# Reading a Binder Against GK21529, Substitution by Substitution

The target is GK21529 from the willistoni subgroup, and the binder is a 79-residue minibinder.

Target sequence: MSSIECNSNNDSYARIDLCELKPVGRGVKEMSVIVKLFDKPISNASFGLEFRRRGYFTQPIYKYVVDACLFLRNKKRNPLANAFYDFLQLANKSNMNHTCPYNHDLIVDRFRVDKNLKFNLPIEKGDYTVEVFLHTYNVLRGTFNANLEIRN

Starting binder sequence: DELMRMIEKYIDALEREAERLSRSGSAQDQRVARILERQIRRFRRLKRRREDDDGDDDEDRRALQEVYMFALFMQLILA

A model of the two together, with the target as the first chain:
């Protein structure tokens, strides 16, 4: 992960108070994100995920959407979303550790990205983009973008 | 078809990486190994279901692709 970017779709409904990827050691970075939501209490939310390879302007190579409130009520019903939740350590590194309603901002605090955790899979070299879309009440509120590089 | 053969080789690689991480002294490595092991078990179960059915089930194929895409996401995040 080389860079991240967070955007609000409309500052009247959501504000990005922190969107930081900070180097903290050799091959180690920490990611922190704070999103203020102004349509609280939040009882309807979804996260969309899209993978793209840079240089291709067509469809994403992968697209996934999860109902956040339903998922947080019963994580076992959605094994893929639970895998993302576990990998990102959201139970311990975020305040997204309970089901809806939400009467507080969304916080991810110092999630550690460690390149020393080696993981050798056959992936085409190139530049990739991951986009995350947050909707509340079926309206896009904000996006998170990560730029990713696969090298030799 | 060819896609499923590629996914199976990919899952075999994931299984080797999960085993390696499970033997690590690092708590983070062992946590990642457990996550991978759960997804690999899900893949193996879905593959057995697909082989037991006489037809091509698009839902099961999509679920197998999800395991692959999750592993790709993990590798991309750590890259």
């Amino acid at each position: 992960m080389s860079s991240i970017e967070c955007n609000s779709n409309n500052d009247s409904y959501a504000r990005i108070d922190l969107c930081e990827l900070k180097p903290v050691g050799r091959g180690v970075k920490e990611m922190s994100v704070i999103v203020k939501l102004f349509d609280k209490p939040i009882s309807n939310a979804s996260f969309g995920l899209e993978f793209r390879r840079r240089g291709y302007f067509t469809q994403p190579i992968y697209k996934y959407v999860v109902d956040a409130c339903l998922f947080l009520r019963n994580k076992k019903r959605n094994p893929l979303a639970n895998a993302f939740y576990d990998f990102l350590q959201l139970a311990n590194k975020s305040n997204m550790n309970h089901t809806c309603p939400y009467n507080h901002d969304l916080i991810v605090d110092r999630f550690r990205v460690d390149k020393n955790l080696k993981f050798n899979l056959p992936i085409e070299k190139g530049d990739y983009t991951v986009e995350v879309f947050l909707h509340t009440y079926n309206v896009l509120r904000g996006t998170f973008n990560a730029n990713l590089e696969i090298r030799n | 078809d060819e896609l499923m053969r590629m996914i199976e080789k990919y899952i075999d690689a994931l299984e080797r990486e999960a085993e390696r991480l499970s033997r690590s002294g690092s708590a983070q490595d062992q946590r990642v190994a457990r996550i991978l092991e759960r997804q690999i078990r899900r893949f193996r179960r879905l593959k057995r279901r697909r082989e037991d059915d006489d037809g091509d089930d698009d839902e099961d194929r999509r679920a197998l692709q999800e395991v692959y895409m999750f592993a790709l996401f993990m590798q991309l995040i750590l890259a």

The structures and the binding outcomes described here all come from computation; none has been measured in a laboratory.

## Step 1: E17M/E66D/M74V

Should E17M/E66D/M74V be considered a gain-of-binding variant? In the starting design, E17 on helix 1 packs against the target's F119. On helix 3, E66 touches the target's Y62 and L80, and M74 sits against F87 and F119.

Prediction: Yes, it gains binding, by a large margin, and all three substitutions carry forward. M17 and V74 keep their predecessors' contacts, while D66 keeps only L80. These local changes don't explain the gain. Elsewhere, the binder's R31 picks up a salt bridge with the target's D86, which may contribute.

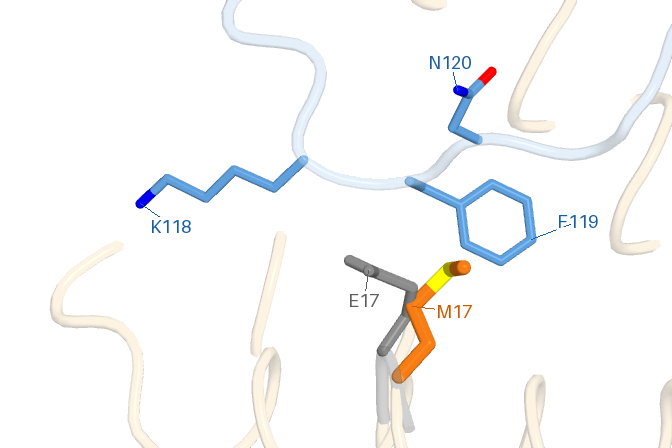
E17M with the old side chain in gray, the new one in orange and the target's K118, F119 and N120 in blue. Throughout, dashed lines are the polar contacts of just the one model drawn; the text follows the consensus of the predictions, so the two can differ.

## Step 2: R31H/R38V

Does R31H/R38V improve binding, or is it a liability? Both arginines sit on helix 2 and form salt bridges with the target's D86. R31 also packs against F87 and Q89.

Prediction: It's a liability, and a large one, so the running best stays as it was. H31 keeps only a hydrogen bond to the backbone of D86, and V38 has no steady contact with the target. The likely reason is charge: both salt bridges to an acidic residue are gone. The pair was changed together, so their shares can't be separated.

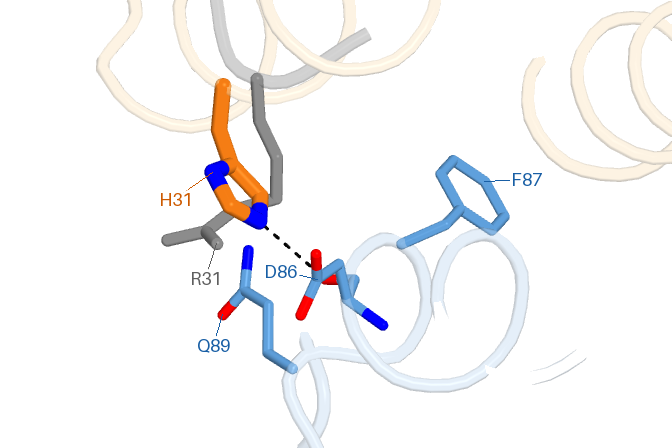
R31H beside the target's D86, F87 and Q89.

## Step 3: L14D/L78M

Can the L14D/L78M variant out-bind the running best? L14 on helix 1 packs against the target's F119, and L78, near the end of helix 3, packs against F87.

Prediction: No, it ties, and the running best is kept. D14 loses its hold on the target, as might be expected of a charged side chain facing an aromatic one. M78 keeps F87 and adds F119, and the binder's R20 also reaches F119. These gains may offset the loss at position 14.

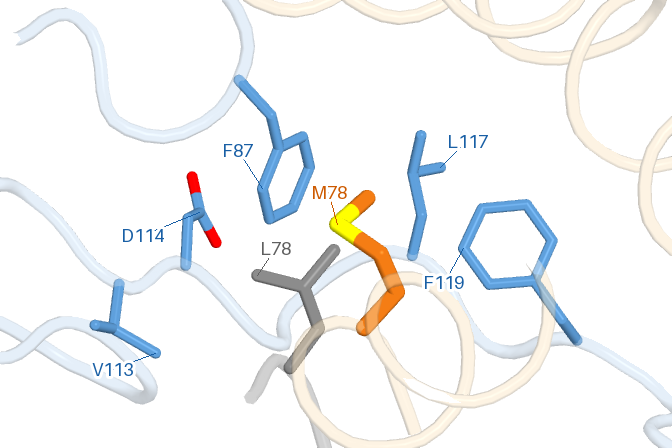
L78M among the target's F87, V113, D114, L117 and F119.

## Step 4: L14H/L21P/D66L/M69H

Assuming the L14H/L21P/D66L/M69H variant were built, would it beat the running best at binding the target? On helix 1, L14 packs against the target's F119 and L21 against K118. On helix 3, D66 touches L80 and M69 touches Y62.

Prediction: Probably not; it would fall far short, and nothing carries forward. The model finds no placement it can trust, so there are no new contacts to interpret. One plausible cause is P21, since proline tends to disrupt a helix, but four simultaneous changes leave the blame unassigned.

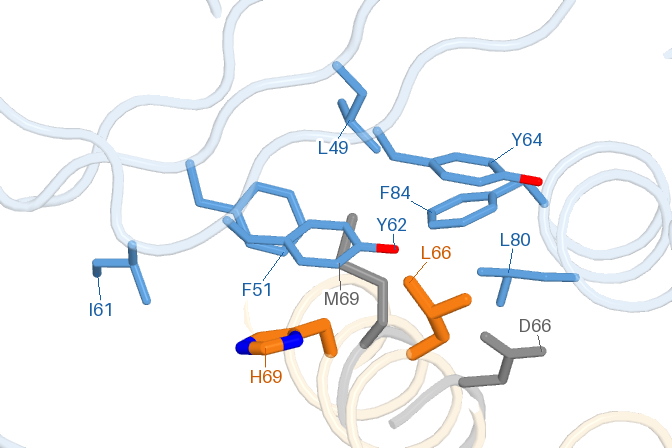
M69H and D66L with the target's L49, F51, I61, Y62, Y64, L80 and F84.

## Step 5: M17E/Q75K/L76I

Is M17E/Q75K/L76I tolerated without loss of affinity? M17 packs against the target's F119. On helix 3, Q75 packs against F119, N120 and L121 and hydrogen-bonds to the backbone of L121. Its neighbor L76 is buried among F51, Y128, V130, L148 and I150.

Prediction: No, affinity is lost, heavily, and the running best stands. E17 keeps F119 and adds N120. K75 trades its hydrogen bond for one to the backbone of F119. I76 gives up F51 and I150, and this thinner nonpolar contact may be part of the problem.

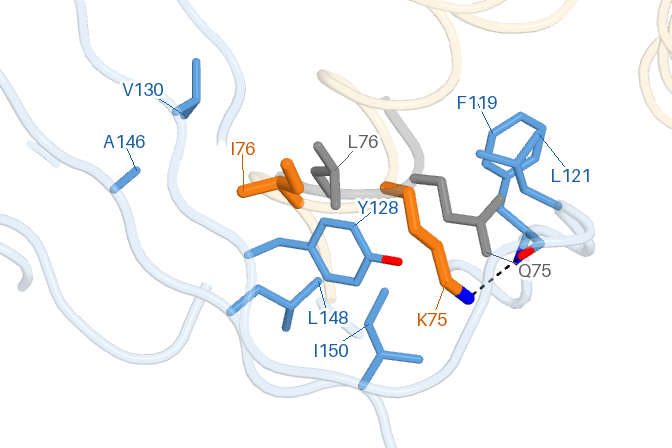
L76I and Q75K with the target's F119, L121, Y128, V130, A146, L148 and I150.

## Step 6: Q65H/A71M/Q75M/L76Y

Should Q65H/A71M/Q75M/L76Y be considered a gain-of-binding variant? All four positions lie on helix 3. Q65 only grazes the target's Y62, and A71 packs against F119 and L121. Q75 and L76 hold the contacts described in the previous step.

Prediction: No, it loses binding by a wide margin, and the running best is unchanged. H65 packs against Y62, but M71 finds no steady partner and M75 keeps only L121, without the hydrogen bond. Y76 touches F51, I123 and Y128 but loses V130, L148 and I150, perhaps because tyrosine is too large and polar for leucine's place.

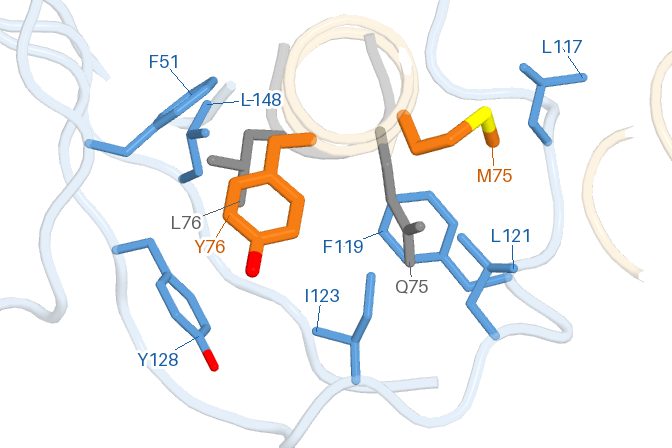
L76Y and Q75M with the target's F51, L117, F119, L121, I123, Y128 and L148.

## Step 7: Q28M/Q75R

Does Q28M/Q75R improve binding, or is it a liability? Q28 on helix 2 packs against the target's D114 and hydrogen-bonds to its backbone. Q75 packs against F119, N120 and L121, with a hydrogen bond to the backbone of L121.

Prediction: It improves binding, and both substitutions join the running best. M28 now packs against the target's F87 and F111. R75 keeps all of glutamine's contacts and adds I123 and I150, probably because arginine is longer. Which of the two matters more is not resolved.

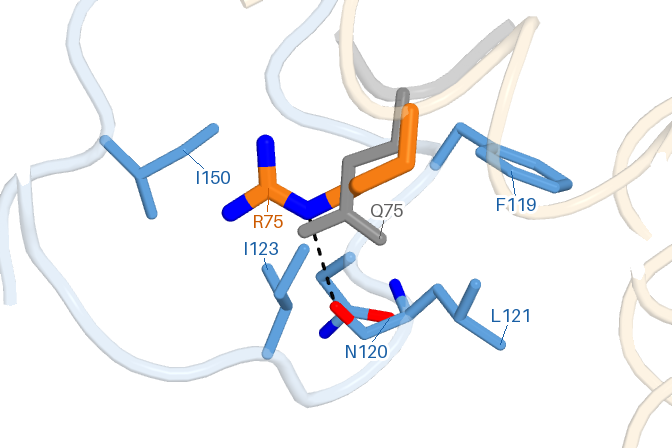
Q75R with the target's F119, N120, L121, I123 and I150.

## Step 8: Q39F/I77V

Can the Q39F/I77V variant out-bind the running best? Q39 on helix 2 brushes the target's L80 and A83, while I77 on helix 3 packs against F87.

Prediction: No, it falls short, and the running best is kept. At the edited positions the contacts look no poorer: F39 packs against P79, L80 and A83, and V77 keeps F87 and adds a backbone-to-backbone hydrogen bond with M1. The losses are next door, where the binder's F73 and L76 both let go of V130. Valine's smaller size may loosen the packing there.

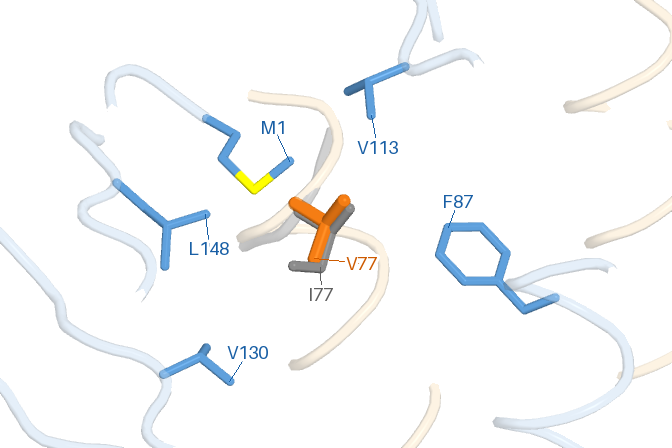
I77V with the target's M1, F87, V113, V130 and L148.

## Step 9: R31K/V74I/L78R

Assuming the R31K/V74I/L78R variant were built, would it beat the running best at binding the target? R31 has a salt bridge and a backbone hydrogen bond to the target's D86, and packs against F87 and Q89. V74 packs against F87 and F119. L78 packs against F87 and N116, and its backbone hydrogen-bonds with that of N116.

Prediction: Probably not; it would fall far short, and the running best stays. K31 merely packs against D86, I74 changes nothing, and R78 touches only F119. Lysine has arginine's positive charge, so charge alone seems not to be enough at position 31, though R78 may share the blame.

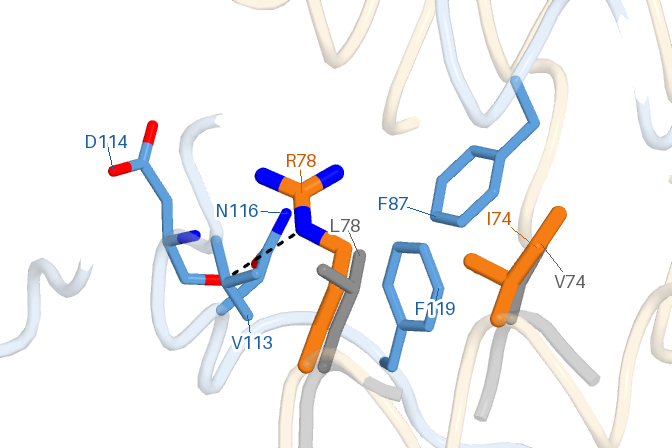
L78R and V74I with the target's F87, V113, D114, N116 and F119.

## Step 10: M69L/R75N

Is M69L/R75N tolerated without loss of affinity? M69 packs against the target's Y62. R75 spans F119, N120, L121, I123 and I150 and hydrogen-bonds to the backbone of L121.

Prediction: No, affinity is lost, and neither substitution is kept. L69 holds Y62 and adds L80, whereas N75 retains only F119. Asparagine is much shorter than arginine, so lost reach at position 75 is the likelier reason.

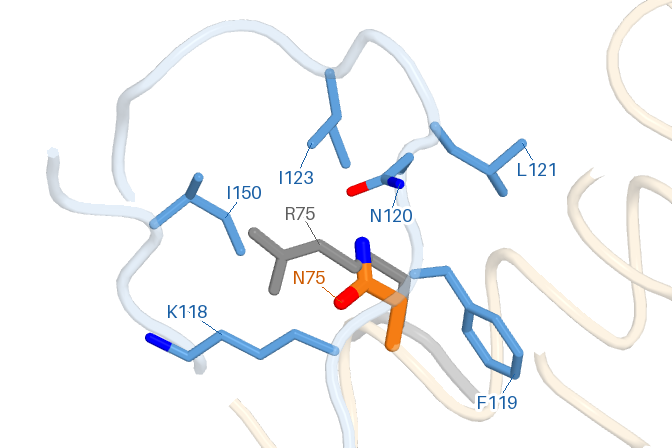
R75N with the target's K118, F119, N120, L121, I123 and I150.

## Step 11: M17Y/R31Q

Should M17Y/R31Q be considered a gain-of-binding variant? M17 packs against the target's F119, and R31 grips D86 while packing against F87 and Q89.

Prediction: No, it loses binding by a large margin, leaving the running best in place. Y17 still packs against F119. Q31 keeps the hydrogen bond to the backbone of D86 but, being uncharged, cannot form the salt bridge, which probably accounts for some of the loss.

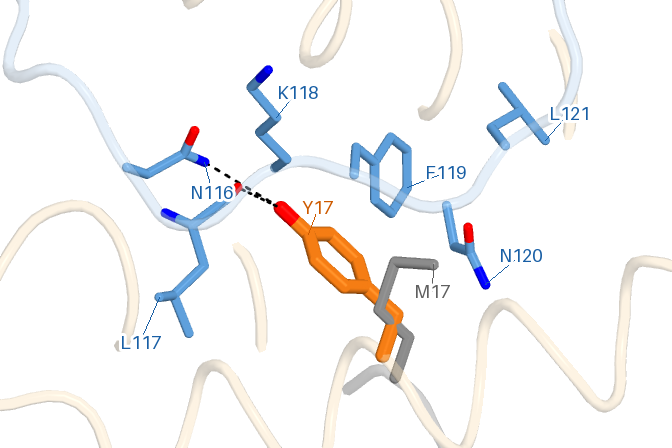
M17Y with the target's N116, L117, K118, F119, N120 and L121.

## Step 12: M17V/L36M/L78Y

Does M17V/L36M/L78Y improve binding, or is it a liability? M17 on helix 1 and L36 on helix 2 both pack against the target's F119. L78 packs against F87 and N116 and shares a backbone-to-backbone hydrogen bond with N116.

Prediction: It's a liability, a large one, and the running best doesn't change. V17 keeps F119, but M36 has no steady contact. Y78 packs against F87, V113 and L117 and loses N116. The lost nonpolar contact at position 36 may matter, but the contacts don't settle which substitution does the damage.

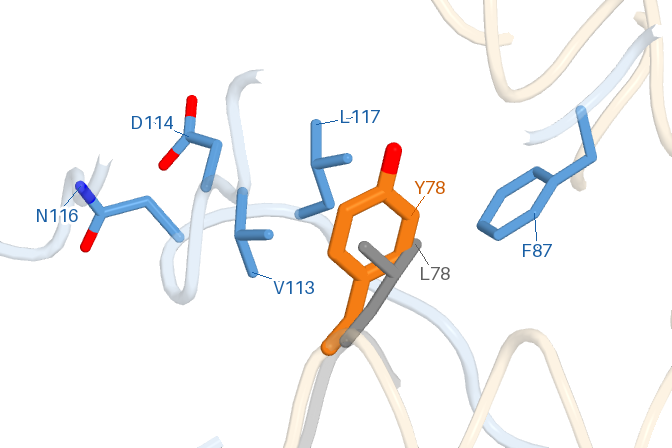
L78Y with the target's F87, V113, D114, N116 and L117.

## Step 13: M17E/D29A

Can the M17E/D29A variant out-bind the running best? M17 packs against the target's F119. D29 on helix 2 hydrogen-bonds to N116 and forms a salt bridge with K118.

Prediction: No, it ties, so the running best is retained. E17 packs against F119 and N120 and hydrogen-bonds to N120, both side chain and backbone. A29 has only a nonpolar contact with L117. New polar contacts at position 17 may compensate for the salt bridge lost at 29.

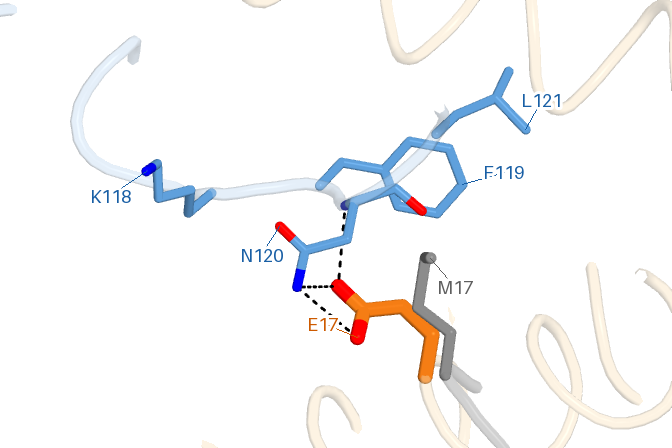
M17E with the target's K118, F119, N120 and L121.

## Step 14: D66Y/M69I/I77F

Assuming the D66Y/M69I/I77F variant were built, would it beat the running best at binding the target? All three positions are on helix 3: D66 packs against the target's L80, M69 against Y62 and I77 against F87.

Prediction: Probably not; it would fall far short, and the running best stands. Each new residue gains contacts: Y66 hydrogen-bonds to the backbone of P79, I69 adds F84, and F77 reaches M1, L88 and F111. Yet the whole binder shifts, and its M28 loses F87 and F111. The added bulk of the two aromatic residues may force that shift.

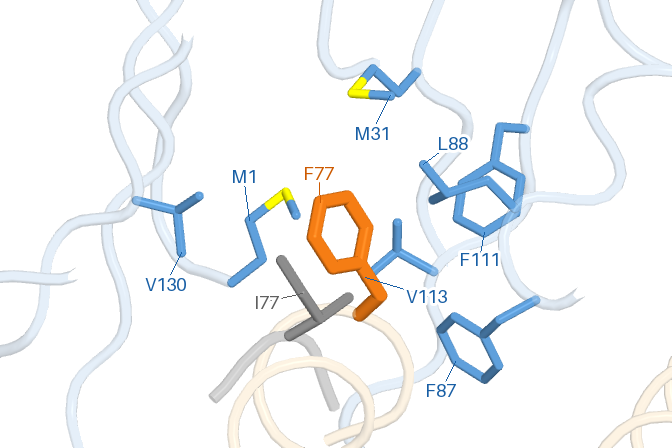
I77F with the target's M1, M31, F87, L88, F111, V113 and V130.

## Step 15: D1S/M17E/V32I/Y68H

Is D1S/M17E/V32I/Y68H tolerated without loss of affinity? D1, in the loop at the start of the chain, and Y68 on helix 3 have no steady target contact. M17 packs against the target's F119, and V32 on helix 2 against F87 and F119.

Prediction: Yes, and affinity even improves; all four substitutions enter the running best. S1 still touches nothing, and I32 keeps valine's contacts. E17 again packs against F119 and N120 and hydrogen-bonds to N120, while H68 packs against and hydrogen-bonds to Y62. These polar contacts may explain the gain, but the four are not tested separately.

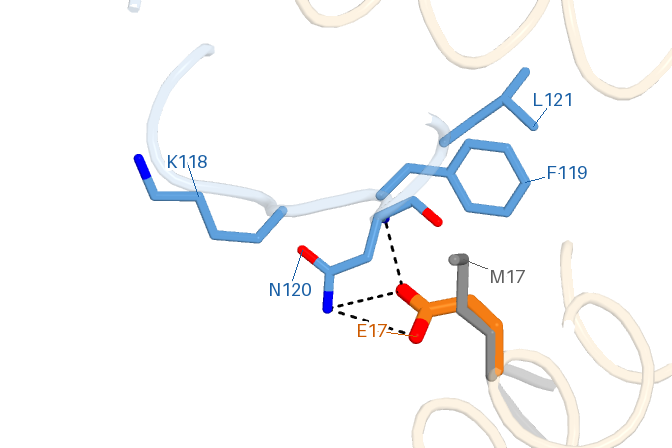
M17E with the target's K118, F119, N120 and L121.

## Step 16: E51Q/L76V/I77V

Should E51Q/L76V/I77V be considered a gain-of-binding variant? E51 on helix 2 has no steady target contact. On helix 3, L76 packs against the target's Y128, L148 and I150, and I77 against M1 and F87.

Prediction: No, it loses binding, and the running best remains. Q51 still touches nothing, and V77 keeps its contacts while adding a backbone-to-backbone hydrogen bond with M1. V76 gains F51 but loses Y128 and I150, plausibly because valine is smaller than leucine.

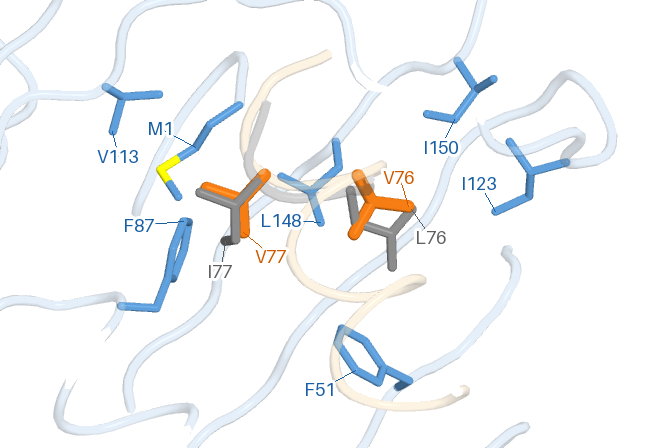
L76V and I77V with the target's M1, F51, F87, V113, I123, L148 and I150.

## The Overall Best

The overall best is the variant from Step 15, predicted to bind far better than the starting design. Its position 17 is back to the original glutamate.

Final binder sequence: SELMRMIEKYIDALEREAERLSRSGSAMDQRIARILERQIRRFRRLKRRREDDDGDDDEDRRALQDVHMFALFVRLILA

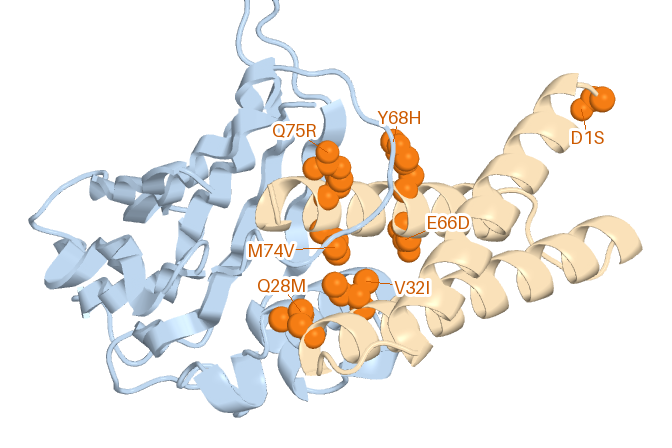
The whole final complex, with the target in pale blue, the binder in pale orange and the side chains that differ from the start as orange spheres.

## What This Target Wants from a Binder

The predictions favor a nonpolar helix 3 packed against the target's F51, F84, F87 and neighboring strand residues, framed by charged and polar contacts. At position 76, leucine is the side chain to keep: isoleucine, tyrosine and valine all appear in losing variants. Isoleucine at 77 and methionine at 69 also look best left alone, though every replacement there came with other changes.

Position 31 calls for arginine, facing the target's D86. Histidine, lysine and glutamine each appear in variants that fall far short, always with company. Position 75 favors arginine too, for its reach across F119, L121, I123 and I150; lysine, methionine and asparagine all sit in losing variants.

Position 78 accepts methionine in a tied variant, but arginine and tyrosine there accompany large losses. Position 17 is less clear: both methionine and glutamate appear in improved designs, and glutamate can also reach N120. Methionine at 28 and histidine at 68 arrive with gains, but neither is proven alone.

What to avoid, on these predictions, is a proline within helix 1, loss of the positive charge facing D86, and extra bulk on helix 3. More contacts at one position don't guarantee better predicted binding if the rest of the binder has to move.